The target, a CBS domain-containing protein from Paenibacillus, had this sequence: MQIIEVMTRQVQTCQTSDPVEKAAKIMEQGNVGAVPIVDQAGRLTGIMTDRDIVLRGVAKNKDLRMTTCEELMTGEVKCCEPHTEIHEAANMLAQHQIRRLPVVDNQGRLVGICAIGDLAVRDIYINESGEALNQISKGSGTIQ

The starting binder, a nanobody, had this one: EVQLVESGGGLVQAGGSLRLSCVASGITDSNSLMAWYRQPPGNERDWVATIWGGRTFYADSVKGRFTVSRDNAKNTLYLQMNSLEPEDTATYYCWDAASAIWGQGTLVTVSS

Predicted starting complex, target first:
Amino acid sequence: MQIIEVMTRQVQTCQTSDPVEKAAKIMEQGNVGAVPIVDQAGRLTGIMTDRDIVLRGVAKNKDLRMTTCEELMTGEVKCCEPHTEIHEAANMLAQHQIRRLPVVDNQGRLVGICAIGDLAVRDIYINESGEALNQISKGSGTIQ
Amino acid sequence: EVQLVESGGGLVQAGGSLRLSCVASGITDSNSLMAWYRQPPGNERDWVATIWGGRTFYADSVKGRFTVSRDNAKNTLYLQMNSLEPEDTATYYCWDAASAIWGQGTLVTVSS
Repeated sequence: MQIIEVMTRQVQTCQTSDPVEKAAKIMEQGNVGAVPIVDQAGRLTGIMTDRDIVLRGVAKNKDLRMTTCEELMTGEVKCCEPHTEIHEAANMLAQHQIRRLPVVDNQGRLVGICAIGDLAVRDIYINESGEALNQISKGSGTIQ
Repeated sequence: EVQLVESGGGLVQAGGSLRLSCVASGITDSNSLMAWYRQPPGNERDWVATIWGGRTFYADSVKGRFTVSRDNAKNTLYLQMNSLEPEDTATYYCWDAASAIWGQGTLVTVSS
């Protein structure tokens, strides 16, 4: 089973030039801890996390309406391709201790996102999903 | 319209504890980003702690001593301050990110 079969295709994103406030609103409304950041071509360029906003924005007295996503985002993003097998994706989530994995095409354009819950709800692999969730829970405090 | 009202400040001896409250009216989103700042006399306002969607973040200077929490049923943000030191003397402010509104502040004085 490939990640494209289980991934979320409708992903709210911000552009690098968007204000950080936009990313914060997406996080609140969607109850998510990370927002993919894309360029004008839709290519994944970074990820904004709740930790980025708090530690690099709020703690530094930055105006979230005037600060751009590019200024605060994490530029090193772990991602996968649509044809990635779900076992490999589960291992990536566990290995990097992340809860969400952006899915990019061969041109680097964001085409979806896969959360650990997407694997578990689909009754895909009780052993692999349980193992990944256990490792993520031990490393809690970092979300991608 | 949003209003933030802080309370619970006062005079306390070093080593003591205080609990600050911030009652938020006009806020309906229990997952919103809210924070505590403090302004020591004659200094700039410094970040203290943040609560956001059940997650908490602390400045290094207060980590382990202060705890931020929220009672969503009462629309109230709390700051539990333990092991207080004279350096904690400041006016403490509550802030709501969505509205960009500050409270009026509550004064905490820690005597040696």

The site was mostly helical. On the target, Ala24, Met27, Val54, Val58 and Ala59 offered hydrophobic surface, bordered by the charged Glu28, Asp50 and Arg51 and by loop residues including Asn31, Val32 and Arg65. The nanobody met it with all three CDR loops and part of its framework. Residues are numbered sequentially along each chain, without an antibody numbering scheme. Every structure and effect on binding described here came from computational prediction, not from an experiment.

The first step put asparagine in place of Ala100 in the binder's CDR3, and what it produced was far weaker predicted binding. The alanine had only grazed the target's Arg65, and the variant could not be placed on the target with confidence. So faint a contact did not explain so large a loss. The starting design remained the running best.

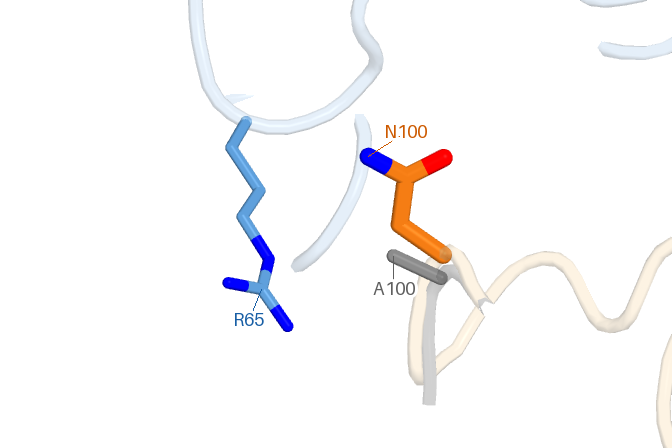
Asparagine in place of Ala100, laid onto the earlier pose near the target's Arg65, with the old side chain gray, the new one orange and target residues blue. The close-ups each come from a single predicted structure, whose polar contacts are dashed; the text follows the consensus of the predictions, so the two can differ.

Next came arginine in place of Ala98, also in CDR3, and the binder's modelled hold on the target was stronger. The alanine had just brushed the target's Glu21, whereas the arginine formed a salt bridge with the target's Glu28. A long, positive side chain probably suited this acidic edge, reaching a partner that a methyl group could not. The edit was carried forward.

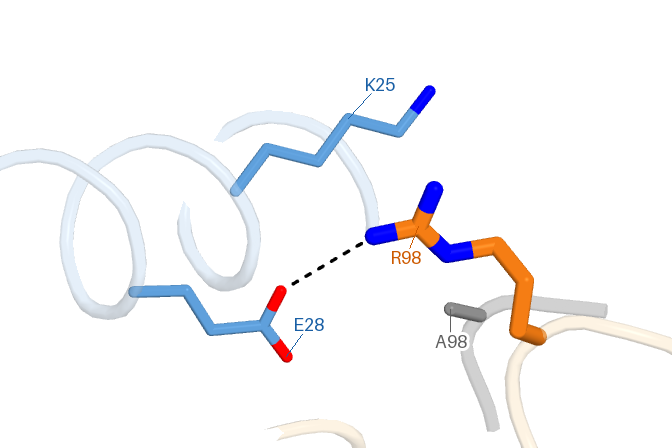
Arginine in place of Ala98, with the target's Lys25 and Glu28.

With phenylalanine in place of Trp52 in CDR2, the predicted verdict was improved binding. The tryptophan had lain against the target's Ala24, Met27, Glu28, Asp50, Ile53 and Val54, and hydrogen-bonded to Glu28. Phenylalanine gave up Glu28 but kept the rest, while in CDR1 the binder's Asp29 settled against Glu28 and its Asn31 against the target's own Asn31. The smaller ring may have fitted this largely hydrophobic patch more easily and let CDR1 approach. This edit also joined the running best.

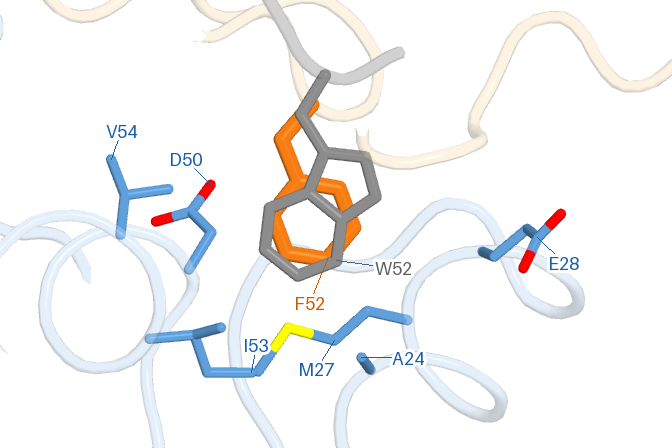
Phenylalanine in place of Trp52, among the target's Ala24, Met27, Glu28, Asp50, Ile53 and Val54.

Computed binding with arginine in place of Gly53, the next CDR2 residue, worsened sharply. The glycine had made no lasting contact. The variant took a different pose, in which the arginine only skimmed the target's Val6, Asp118 and Val121, away from the original site. The contacts did not reveal why the binder moved, and the edit was set aside.

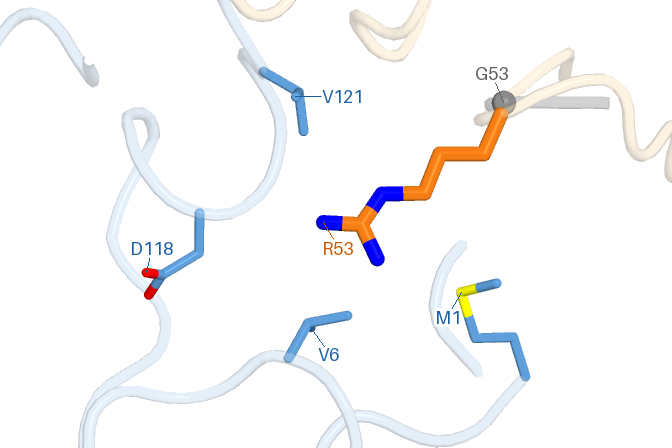
Arginine in place of Gly53, with the old binder laid onto the new pose near the target's Met1, Val6, Asp118 and Val121.

The variant with aspartate in place of Arg55 in CDR2 was expected to bind far less tightly than the running best. The arginine had rested against the target's Asp50 and formed a salt bridge with it, despite the like charge of the target's Arg51 nearby. With aspartate, no reliable pose emerged. Turning an attraction to Asp50 into a repulsion was the likely cause, and Arg55 stayed.

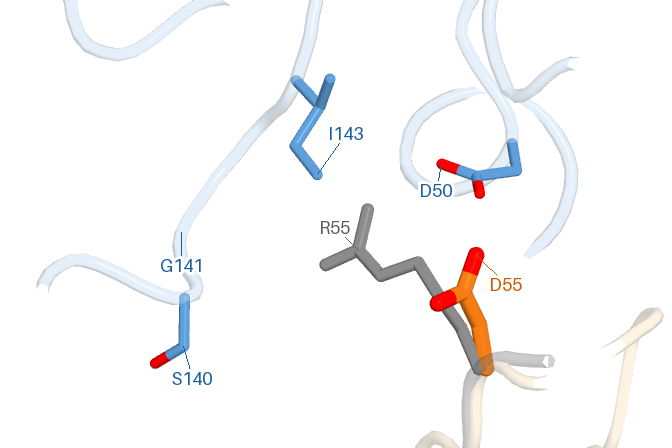
Aspartate in place of Arg55, laid onto the earlier pose near the target's Asp50, Ser140, Gly141 and Ile143.

Glycine in place of Arg55 produced much weaker predicted binding too. Glycine brought no opposing charge, but it kept no consistent contact with the target. This suggested that simply losing the bridge to Asp50 was costly in this design, although a more flexible loop could have contributed. The running best was unchanged.

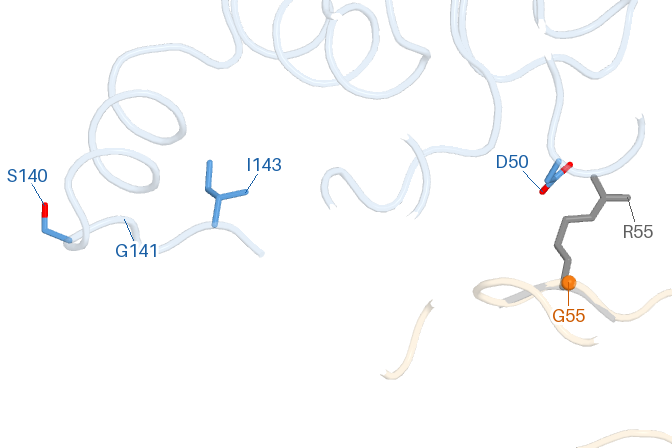
Glycine in place of Arg55, with the target's Asp50, Ser140, Gly141 and Ile143.

The following step combined arginine in place of Gly53 with asparagine in place of Ala100, and the modelled hold on the target was stronger. Where glycine had offered nothing, Arg53 now lay against the target's Met27, Asn31 and Val32. It hydrogen-bonded to the backbone of Asn31 and Val32 and to the Asn31 side chain, and formed a salt bridge with Asp50. Arginine's flat, charged tip can donate several hydrogen bonds at once, which suits a loop beside an acid. Asn100, like the alanine, only grazed the target's Arg65.

Each edit had fared badly alone, Arg53 on this same running best and Asn100 on the starting design. The contacts did not explain why they worked together, so the gain belonged to the pair, and both were carried forward.

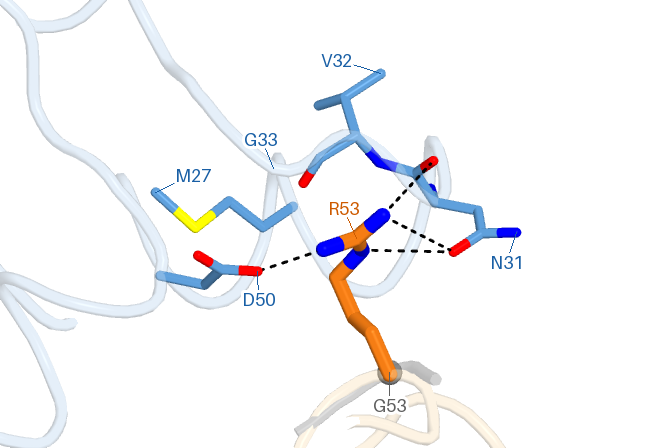
Arginine in place of Gly53, with the target's Met27, Asn31, Val32, Gly33 and Asp50.

For lysine in place of Ser99 in CDR3, the predicted verdict was steady binding. The serine had lightly touched the target's Arg65, the lysine found no regular partner, and the binder's Ser32 lost contact with the target's Glu28. Position 99 appeared to contribute little, and serine was retained.

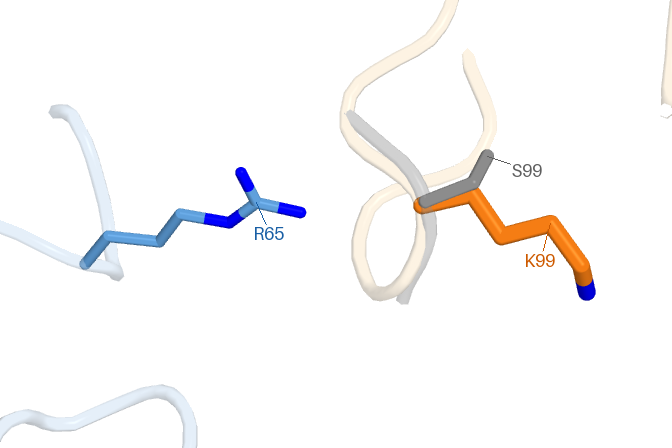
Lysine in place of Ser99, near the target's Arg65.

Computed binding with threonine in place of Leu33 in CDR1 and proline in place of Phe52 worsened greatly. The leucine had leaned on the target's Val58, and the phenylalanine had covered Ala24, Met27, Asp50 and Val54. The variant had no dependable pose. Both edits removed hydrophobic bulk from the heart of the interface, a plausible cause, though their shares could not be separated. Neither was kept.

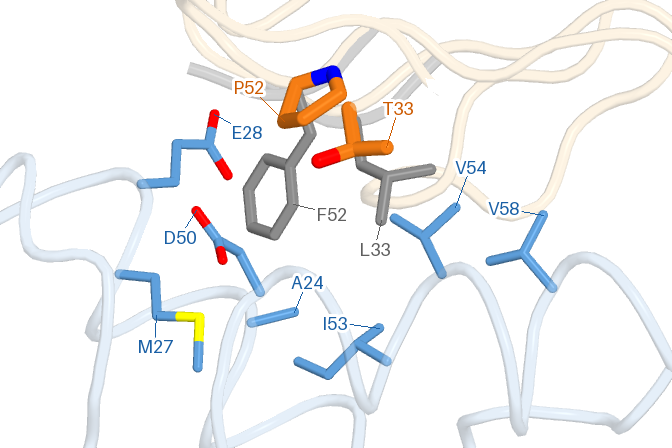
Threonine in place of Leu33 and proline in place of Phe52, laid onto the earlier pose near the target's Ala24, Met27, Asp50, Val54 and Val58.

Taken alone, arginine in place of Ser32 in CDR1 was expected to bind about as tightly as the running best. The serine had sat against the target's Glu28, but the arginine only brushed it and made no salt bridge. Glu28 gained a hydrogen bond to the binder's Leu33 backbone and contact with Phe52, while losing contact with Asp29. These shifts seemed to cancel, and Ser32 stayed.

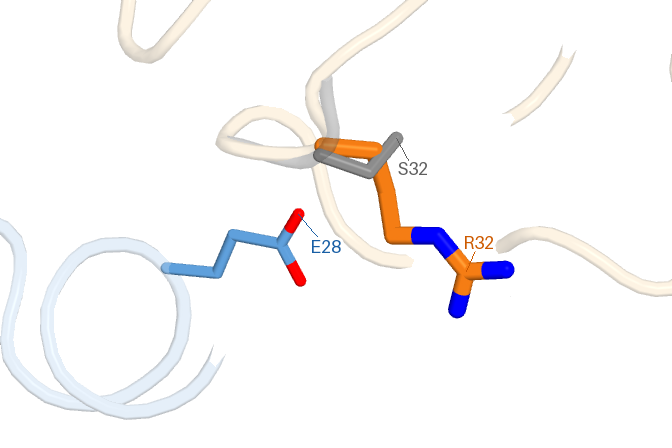
Arginine in place of Ser32, beside the target's Glu28.

Isoleucine in place of Leu33 together with phenylalanine in place of Arg53 produced far weaker predicted binding. The isoleucine made only glancing contact with the target's Ala24, Val58 and Leu64. The phenylalanine lay against Glu28, without the arginine's hydrogen bonds or its bridge to Asp50, and the binder's Asn31 lost its hydrogen bond to the Glu28 backbone. New hydrophobic contacts from the binder's Trp47, Thr50 and Phe52 apparently could not compensate. Either edit might have done the damage, and both were dropped.

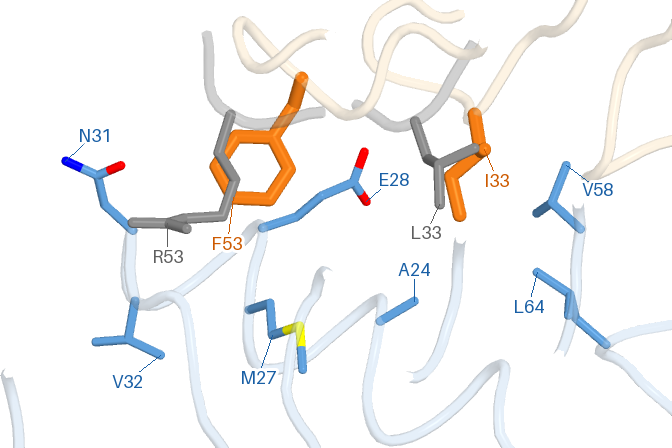
Isoleucine in place of Leu33 and phenylalanine in place of Arg53, with the target's Ala24, Met27, Glu28, Asn31, Val32, Val58 and Leu64.

With only valine in place of Leu33, the modelled hold on the target was weaker. Unlike leucine, valine scarcely reached the target's Val58, and it only grazed Glu28. The binder's Phe52 gained contact with the target's Ile53, but its Asp29, Asn31 and Ser32 each lost a contact. Valine, isoleucine and threonine all branch next to the backbone, so leucine's shape probably mattered as well as its hydrophobicity. Leu33 was retained.

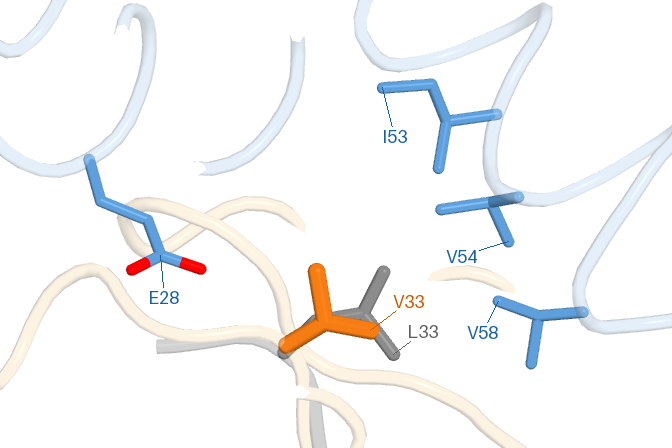
Valine in place of Leu33, with the target's Glu28, Ile53, Val54 and Val58.

For proline in place of Arg55, the predicted verdict was little change. Proline lost the salt bridge and only brushed the target's Asp50, and the binder's Arg53 and Ser32 lost some contacts. Meanwhile its Phe57 met Asp50 and its Trp47 met the target's Leu55. The contrast with glycine may have arisen because Arg53 now also paired with Asp50, or because proline stiffened the loop. The running best kept Arg55.

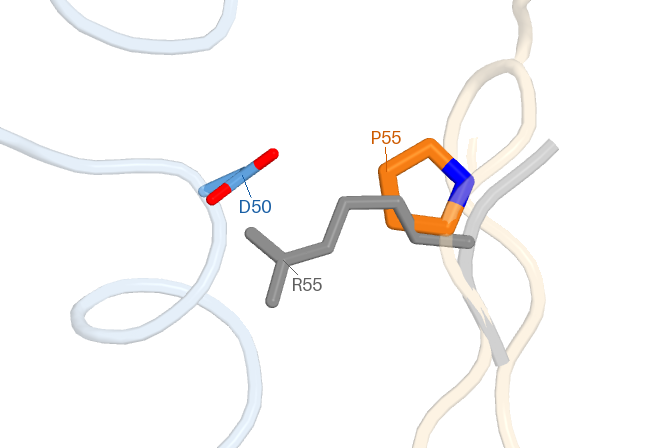
Proline in place of Arg55, beside the target's Asp50.

Computed binding with histidine in place of Asp29 in CDR1 held about level. Histidine kept the contact with the target's Glu28 and removed the like-charge pairing there, while the binder's Arg55 came close to the target's similarly charged Arg51. The repulsion at Glu28 may have cost little, or one strain may have replaced another. The edit was not adopted.

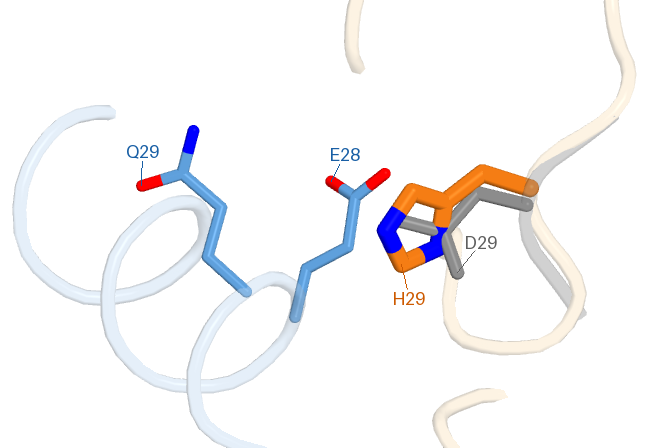
Histidine in place of Asp29, with the target's Glu28 and Gln29.

The variant with tyrosine in place of both Phe52 and Arg55 was expected to bind far less tightly than the running best. The binder shifted to another pose, with Tyr52 against the target's Ile86, His87, Ala90 and Leu119, hydrogen-bonded to the Leu119 backbone, and Tyr55 against His87. The added hydroxyl at 52 may have suited the original patch poorly, but the Arg55 bridge to Asp50 was lost too, so neither edit could be singled out. Both were discarded.

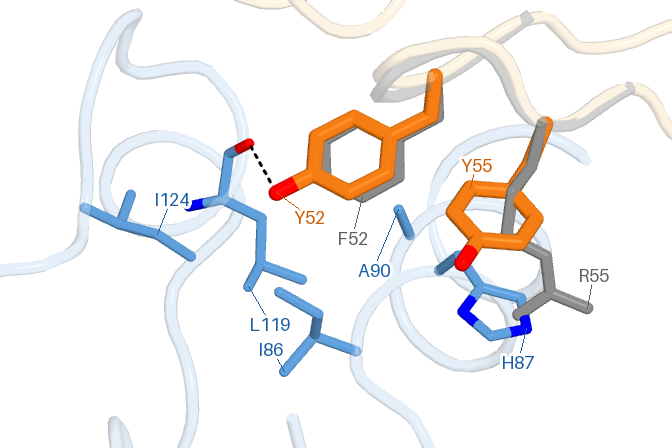
Tyrosine in place of Phe52 and Arg55, with the old binder laid onto the new pose near the target's Ile86, His87, Ala90, Leu119 and Ile124.

The best design overall carried Phe52, Arg53, Arg98 and Asn100. It had a confidently modelled interface and was predicted to bind far better than the start. Its sequence was: EVQLVESGGGLVQAGGSLRLSCVASGITDSNSLMAWYRQPPGNERDWVATIFRGRTFYADSVKGRFTVSRDNAKNTLYLQMNSLEPEDTATYYCWDARSNIWGQGTLVTVSS

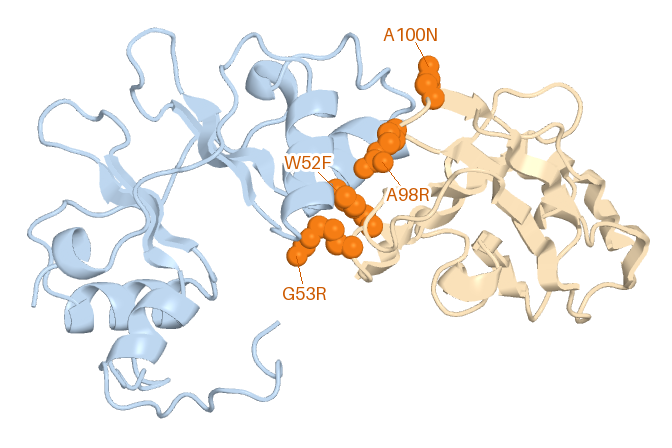
The whole final complex, with the target pale blue, the binder pale orange and the side chains that differ from the start as orange spheres.

The predictions favored a binder that covered the target's hydrophobic patch and met the bordering acids with arginines. At the center, they preferred phenylalanine at binder position 52, over the target's Ala24, Met27 and Val54, and leucine at 33, against Val58. The binder's Tyr37, Trp47, Thr50, Phe57 and Trp95 completed the cover around Val54 and Val58, though they were never varied. At the edges, the predictions favored Arg98 for the target's Glu28, and Arg53, when accompanied by Asn100, for Asp50 and the Asn31 and Val32 loop. Arg55 also paired with Asp50, although proline was tolerated there once Arg53 and Asn100 were present. The edits tried at binder positions 29, 32 and 99 made little difference. The predictions argued against aspartate or glycine at 55, against side chains branched next to the backbone at 33, and against the combinations that gave up Phe52 or Arg53.